# Mutating a minibinder against acyl carrier protein

The target is acyl carrier protein from Pseudomonadota.

Target sequence: MSTFMKSLVNRLSFAEKKQEPVEITEASIKLWLVQRMAKQLKIDPADVETDRSFDSYGLDSIVAVQVAGDLEKFLEQRLSPALLFEHRSIDELTRYLASELVTSEA

Starting binder sequence: SQRERIIEFIEELIEILDEILREAGYPIAADYLVGVLESLRELIEEEGISKEEIIRRFRKAIRFLKEVYPEEEMREFFEELLEEFVEFVRQ

Predicted complex (target, then binder):
Amino acid sequence: MSTFMKSLVNRLSFAEKKQEPVEITEASIKLWLVQRMAKQLKIDPADVETDRSFDSYGLDSIVAVQVAGDLEKFLEQRLSPALLFEHRSIDELTRYLASELVTSEA
Amino acid sequence: SQRERIIEFIEELIEILDEILREAGYPIAADYLVGVLESLRELIEEEGISKEEIIRRFRKAIRFLKEVYPEEEMREFFEELLEEFVEFVRQ
Repeated sequence: MSTFMKSLVNRLSFAEKKQEPVEITEASIKLWLVQRMAKQLKIDPADVETDRSFDSYGLDSIVAVQVAGDLEKFLEQRLSPALLFEHRSIDELTRYLASELVTSEA
Repeated sequence: SQRERIIEFIEELIEILDEILREAGYPIAADYLVGVLESLRELIEEEGISKEEIIRRFRKAIRFLKEVYPEEEMREFFEELLEEFVEFVRQ
């Protein structure tokens, strides 16, 4: 392991994140959707435009339902199968989900 | 070769970043960065993109992550990662 690689490990090892292995936040939801869309479209995740509509990416209705189902598993929350038709971009969907799941924290 | 050197570096980064980000509680960031790096590896192998194109793509990915994770500790981590990546590729 190079000096650089050891530095990376060391920097994150001192982060205070040991209690929360996966945190559901607006940030994590947005990233999940980006990487999931990149996987579906077989493109660089950095090329996914979060303000572009799912329709404009050519996402058909069967795939949209599958993504909603995968998202349901990630969030451990029952979701509408029509979710991606009701919230038509990653940005719109992320804002909706964050308002429903993150702001209702106890 | 330069191509092989950079590919080996990317493969090492994939393993380490996947592990440390998941252990630190950032599994989605791990998935994203692994996806970006895998895409870069394919482009280098299949198309032979230039060093500057490799850097441009990785910088774009890091910029997005800094927007998503605005905490100072994560921003500093991503900034250091980017600086070292650029330095290595430009060797």

Every structure here, and every gain, loss or tie, is computed rather than measured.

1. The first candidate is I16A/V36A. In the starting binder, Ile16 on helix 1 lies against target Met1 and Met5, while Val36 on helix 2 rests on target Pro45. The pair is predicted to weaken binding, so the starting design remains the incumbent. The candidate cannot be placed reliably on the target. Trimming both side chains probably gives up useful hydrophobic surface, though either mutation could be responsible.

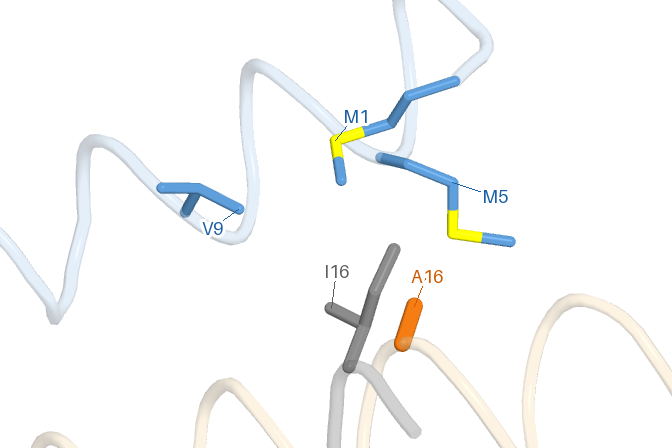
I16A near target Met1, Met5 and Val9, with the old side chain in gray, the new one in orange and target residues in blue. In every panel, a dashed line is a polar contact in that particular model; a bond that most other predictions lack is treated as absent in the text.

2. I16D/I28L changes binder Ile16, which touches target Met1 and Met5, and binder Ile28 on helix 2, which touches target Leu31, Trp32 and Phe74. The candidate ranks far higher and becomes the incumbent. Asp16 keeps the methionine contacts and hydrogen-bonds to the backbone of target Ser2, while Leu28 meets target Val22, Ser28 and Leu31. Target Met5 also trades binder Phe9 and Glu12 for Leu17 and Ile20. The hydrogen bond or a better-seated helix 2 could explain the gain, and this pair alone cannot separate them.

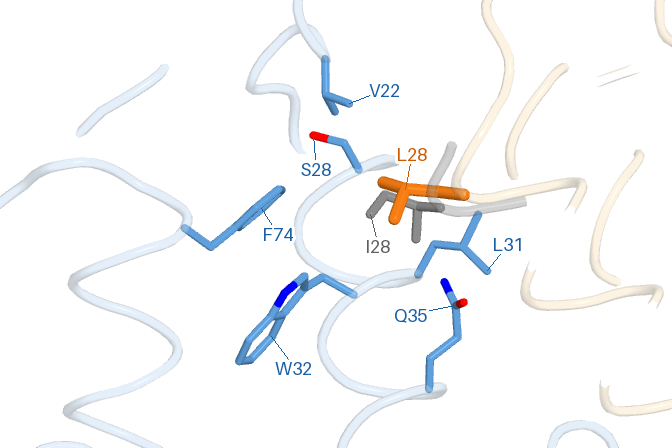
I28L among target Val22, Ser28, Leu31, Trp32 and Phe74.

3. V68Y puts an aromatic ring on helix 3, where the binder's valine contacts target Ala27. It is predicted to weaken binding sharply, and the incumbent stands. No dependable model of the complex emerges. Tyrosine is probably too large and rigid for the space against this target helix.

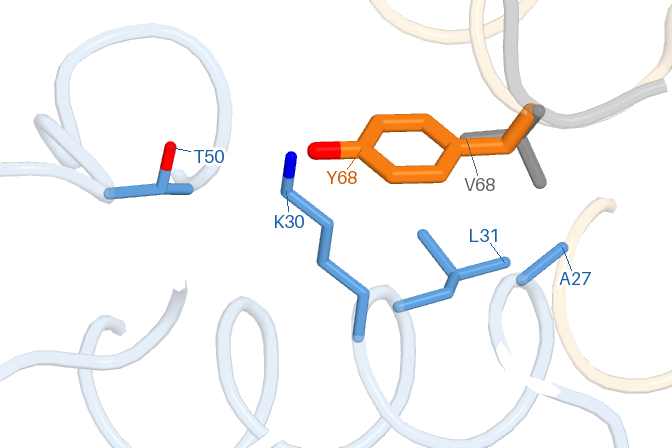
V68Y beside target Ala27, Lys30, Leu31 and Thr50.

4. I20G removes a helix 1 side chain that reaches target Met1, Met5, Val9 and Phe14. The ranking is essentially unchanged, and the incumbent keeps its isoleucine. Glycine only grazes target Val9, binder Asp16 loses its hydrogen bond to target Ser2, and binder Ala24 leaves target Phe14. The contacts do not explain the tie, which suggests that this patch contributes less than its appearance implies.

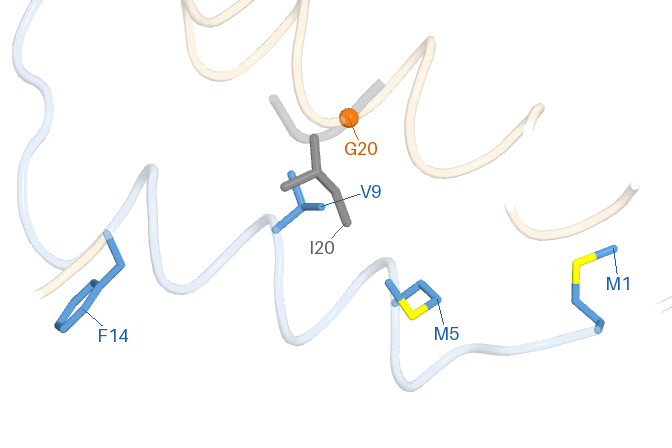
I20G with target Met1, Met5, Val9 and Phe14.

5. L28V/G35S alters helix 2, where binder Leu28 contacts target Val22, Ser28 and Leu31, and binder Gly35 just brushes target Pro45. This candidate ranks lower and is dropped. Ser35 now rests against target Pro45. Val28 meets target Ser28, Leu31, Trp32 and Phe74, much as the original isoleucine did, and its backbone hydrogen-bonds to target Gln35. Valine and isoleucine both branch at the beta carbon and may suit this helical site less well than leucine, although the serine could share the blame.

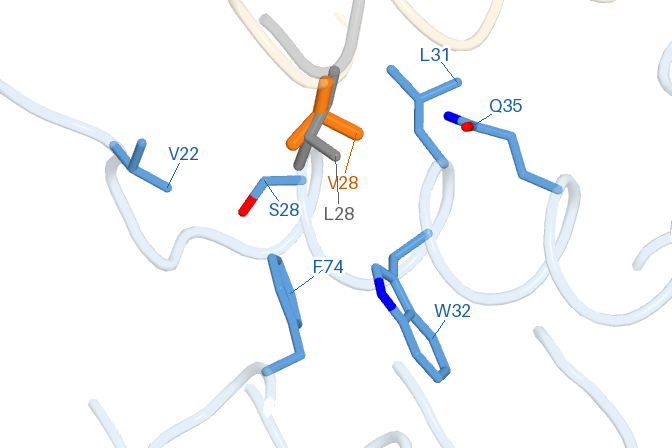
L28V surrounded by target Val22, Ser28, Leu31, Trp32, Gln35 and Phe74.

6. D16E lengthens the binder's aspartate, which lies against target Met1 and Met5 and hydrogen-bonds to the backbone of target Ser2. Predicted binding stays about the same, so Asp16 is retained. Glu16 keeps only the Met5 contact. Nearby, binder Ile20 leaves target Met1, and binder Ala24 switches from target Phe14 to Leu12. Once again the hydrogen bond disappears without a clear cost, so it is probably dispensable.

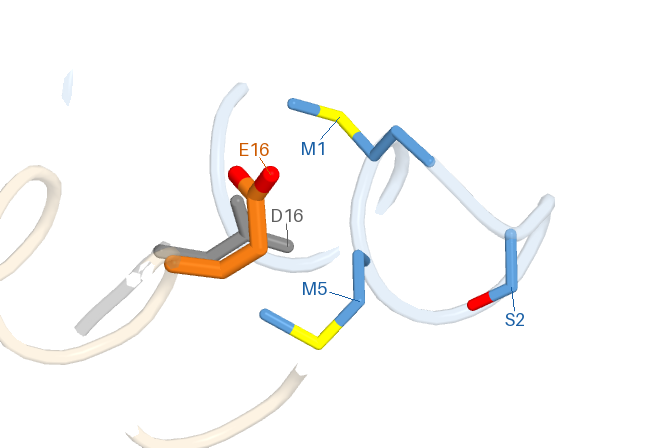
D16E next to target Met1, Ser2 and Met5.

7. D16R/A61L reverses the charge of binder Asp16, beside target Met1, Ser2 and Met5, and enlarges binder Ala61 on helix 3, which scarcely reaches target Ala46. The candidate ranks far below the incumbent, and neither mutation is kept. Its position on the target is too uncertain to read contacts from. Leucine may crowd the binder's core or the interface, or arginine may sit poorly near the target's amino terminus.

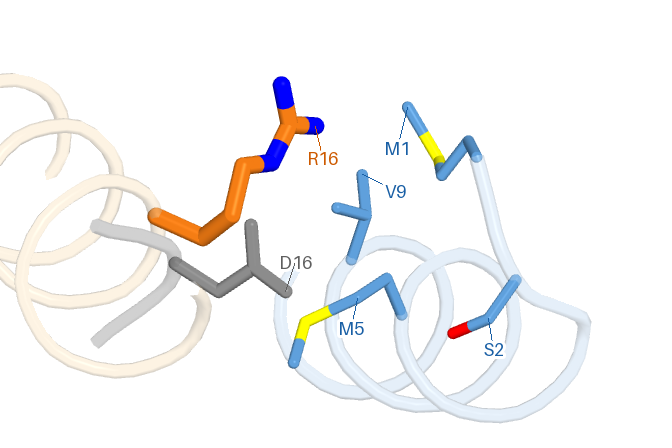
D16R with target Met1, Ser2, Met5 and Val9.

8. L17V/Y32S shrinks binder Leu17 on helix 1, which touches target Met5, and binder Tyr32 on helix 2, which spans target Leu31, Val34 and Pro45. Together they are predicted to weaken binding greatly, leaving the incumbent in place. There is no trustworthy bound structure to inspect. Serine cannot cover a nonpolar patch as a tyrosine ring does, which makes it the likelier cause, but the valine may also disturb helix 1.

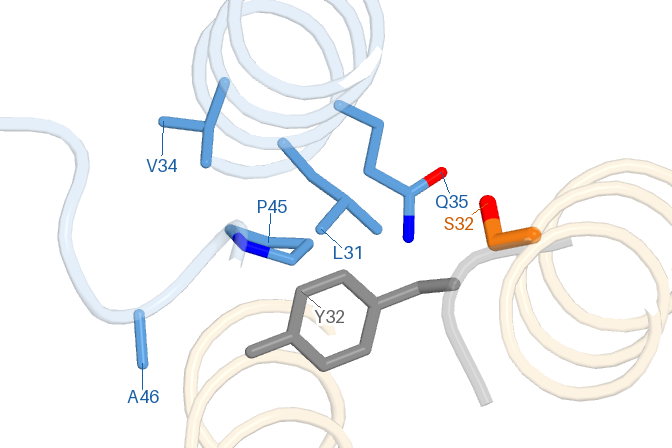
Y32S facing target Leu31, Val34, Gln35 and Pro45.

9. V68L adds a carbon to the helix 3 valine that sits against target Ala27. The mutation is predicted to strengthen binding and joins the incumbent. Leu68 holds on to target Ala27 and extends to target Leu31. Given the result with tyrosine, the site seems to have room for a slightly longer, flexible aliphatic chain but not for a large ring. Leucine's greater preference for helices may help too.

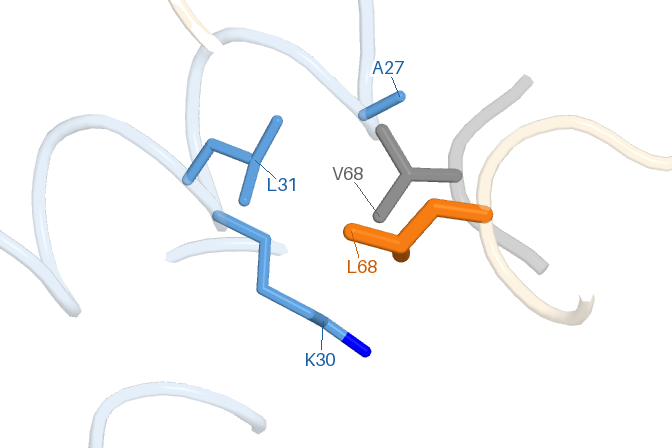
V68L alongside target Ala27, Lys30 and Leu31.

10. E73R reverses a charge on helix 4, where the binder's glutamate makes only glancing contact with target Leu12. The candidate ranks level with the incumbent and is not adopted. Arg73 lies against target Phe14 but also approaches the positive charge of target Lys17. Binder Leu68 picks up target Lys30, while binder Ala24 loses target Phe14. The added packing and the repulsion may offset each other, or neither may matter much.

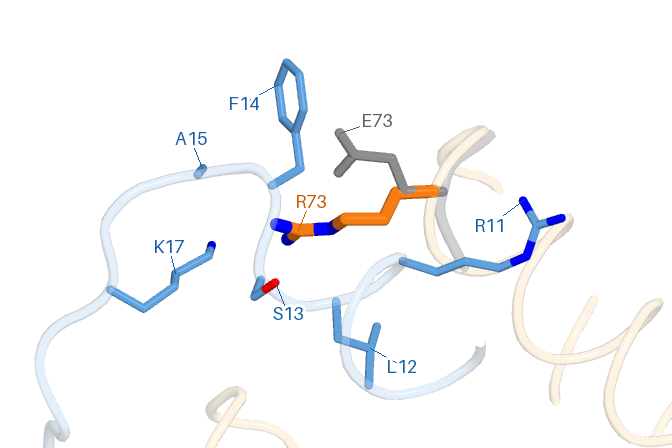
E73R near target Arg11, Leu12, Phe14 and Lys17.

11. D31E extends a helix 2 aspartate at the very edge of contact with target Gln35. Predicted binding hardly moves, and the incumbent keeps Asp31. Glu31 engages that glutamine no better, although binder Leu68 gains a contact with target Lys30. The same charge on a longer arm apparently finds no new partner.

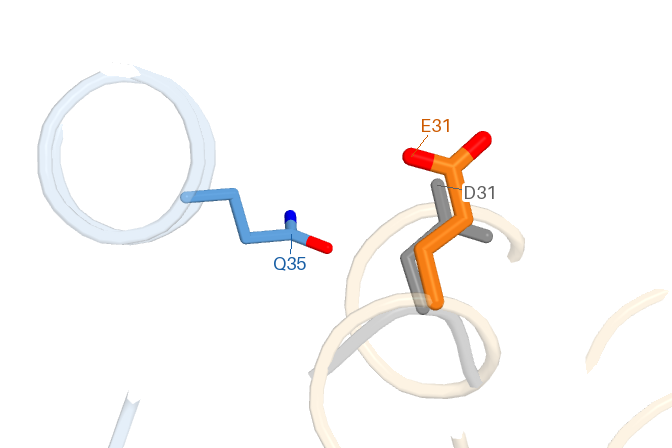
D31E opposite target Gln35.

12. F64I replaces the helix 3 phenylalanine that nestles against target Lys30, Val34 and Thr50. The ranking falls steeply, so Phe64 stays. Ile64 loses those partners and touches target Ala46 instead, while binder Leu28 shifts from target Val22 to Trp32. As this is a single mutation, the loss traces directly to position 64. Hydrophobicity alone seems insufficient here, and the reach and flat face of the ring are probably what fit the site.

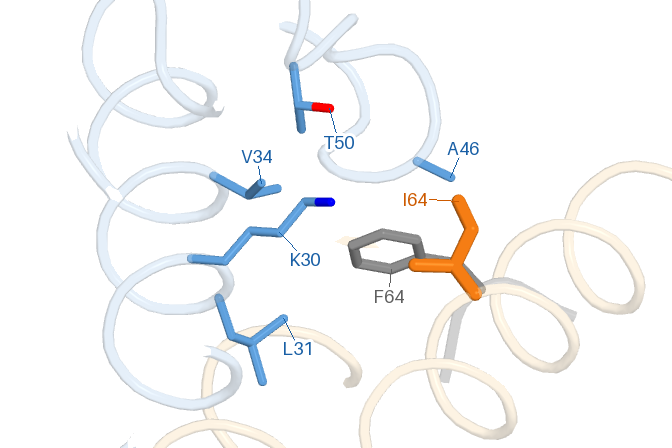
F64I among target Lys30, Leu31, Val34, Ala46 and Thr50.

13. D16I restores the binder's original residue in place of an aspartate that, in the current incumbent, touches only target Met5. The two designs rank about equally, and Asp16 is carried forward. Ile16 also contacts target Met5, binder Phe9 and Glu12 return to that methionine, and binder Ile20 gains target Leu8. Because undoing I16D has no clear cost, the large gain in candidate 2 probably came mostly from I28L, with the caveat that the binder now also carries Leu68.

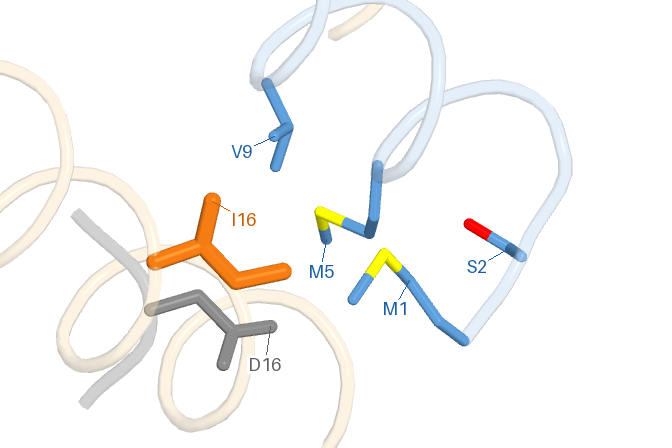
D16I beside target Met1, Ser2, Met5 and Val9.

14. Y69Q changes the loop after binder helix 3, where the tyrosine leans on target Ala27 and Leu31. The effect on predicted binding is neutral, and the incumbent is unchanged. Gln69 makes no lasting contact with the target. Binder Leu28 moves from target Val22 to Trp32, and binder Phe64 loses target Thr50. The tyrosine may be expendable because its neighbor Leu68 already covers the same target residues.

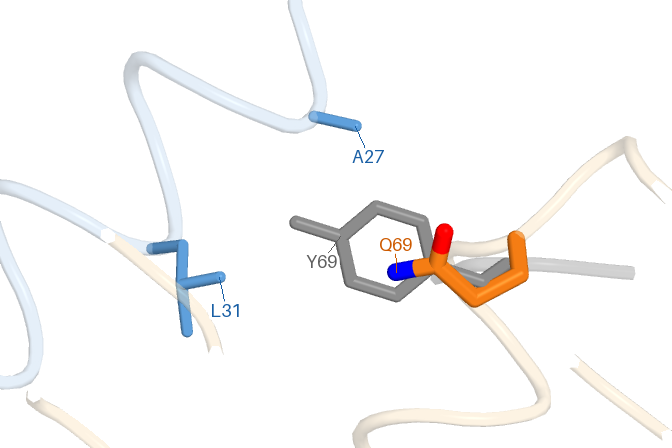
Y69Q with target Ala27 and Leu31.

15. E23L/V36L places leucines at binder Glu23 on helix 1, which skims target Lys17 and Lys18, and at binder Val36, which sits on target Pro45. The candidate ranks much lower and is discarded. Its bound arrangement is unresolved. Removing an acid near the lysines may sacrifice electrostatic attraction, or leucine may fit badly against the proline. Candidate 1 also changes Val36 and ranks lower, which casts suspicion on that position without isolating it.

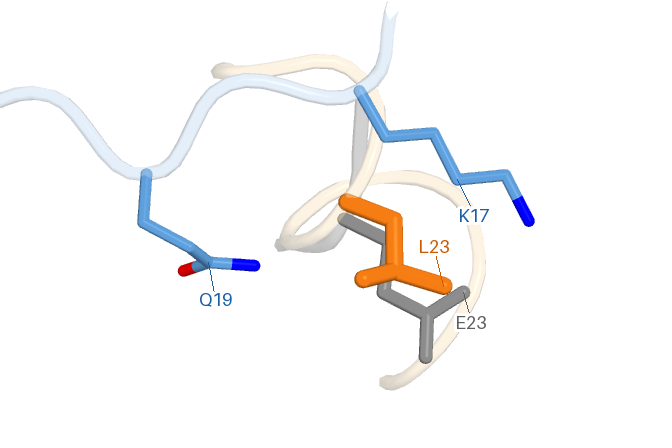
E23L near target Lys17 and Gln19.

16. E73P introduces proline near the start of binder helix 4, replacing the glutamate that lightly touches target Leu12. This is predicted to strengthen binding, and the candidate becomes the incumbent. Pro73 remains just as marginal a neighbor of that leucine. Elsewhere, binder Glu12 gains target Ser2 and binder Leu28 loses target Val22. These contacts offer no clear explanation. Since arginine also removed the acid and gave no benefit, proline may act by restricting the backbone and helping to position the helix.

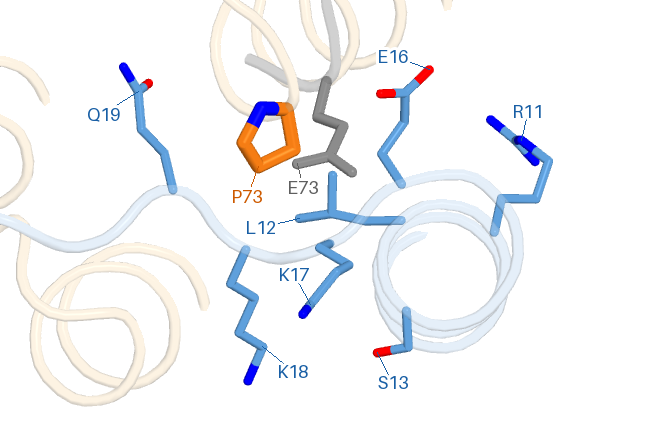
E73P beside target Arg11, Leu12, Ser13, Glu16 and Lys17.

17. G35N adds a polar side chain on helix 2, where the binder's glycine is only just within reach of target Pro45. The candidate ties with the incumbent, which keeps Gly35. Asn35 rests against that proline and hydrogen-bonds to target Gln35. The new bond may do little more than repay the cost of taking both amides away from water. Tolerance of asparagine also hints that valine, more than serine, was the trouble in candidate 5.

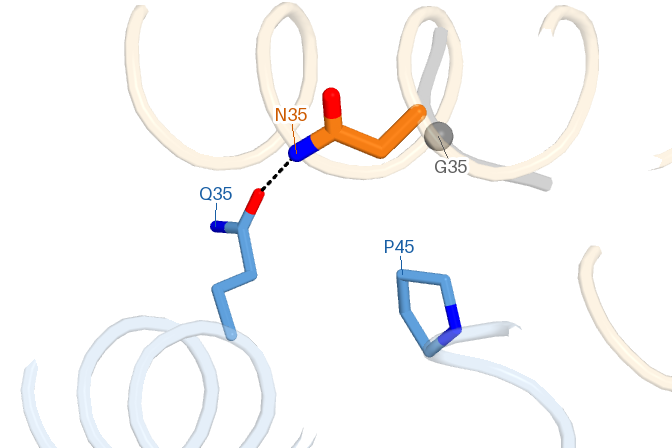
G35N with target Gln35 and Pro45.

The best design overall is candidate 16, which carries I16D/I28L/V68L/E73P. It ranks far higher than the starting binder, and its interface is predicted with confidence.

Final binder sequence: SQRERIIEFIEELIEDLDEILREAGYPLAADYLVGVLESLRELIEEEGISKEEIIRRFRKAIRFLKELYPEEPMREFFEELLEEFVEFVRQ

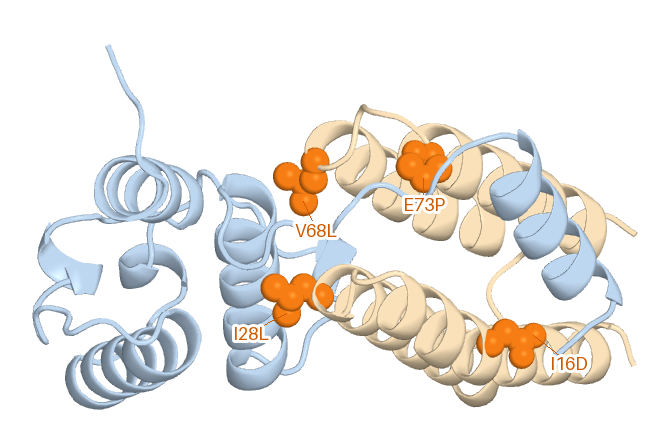
The whole final complex, with the target in pale blue, the binder in pale orange and the side chains that differ from the start as orange spheres.

The predictions favor closely fitted hydrophobic side chains on binder helices 2 and 3, covering target Ala27, Lys30, Leu31, Val34 and Pro45. The clearest preferences are for phenylalanine at binder position 64 and leucine at 68, with indirect support for leucine at 28. Binder Tyr32 and Val36 are worth keeping, although each was changed only alongside another mutation. Proline is favored at binder position 73, perhaps for its effect on the backbone.

Around this center, binder Arg57 forms salt bridges with target Asp44 and Asp47, binder Lys60 with target Asp47, and binder Glu80 with target Arg11, while binder Phe77 covers target Leu8 and Leu12. These pairings look complementary, but their importance is untested. Binder positions 16, 20, 31, 35 and 69 tolerate the single mutations tried, and gaining or losing a peripheral hydrogen bond makes little difference.

The predictions argue against tyrosine at binder position 68, against trading the ring at 64 for isoleucine and, more tentatively, against beta-branched residues at 28. They also disfavor the combinations I16A/V36A, D16R/A61L, L17V/Y32S and E23L/V36L.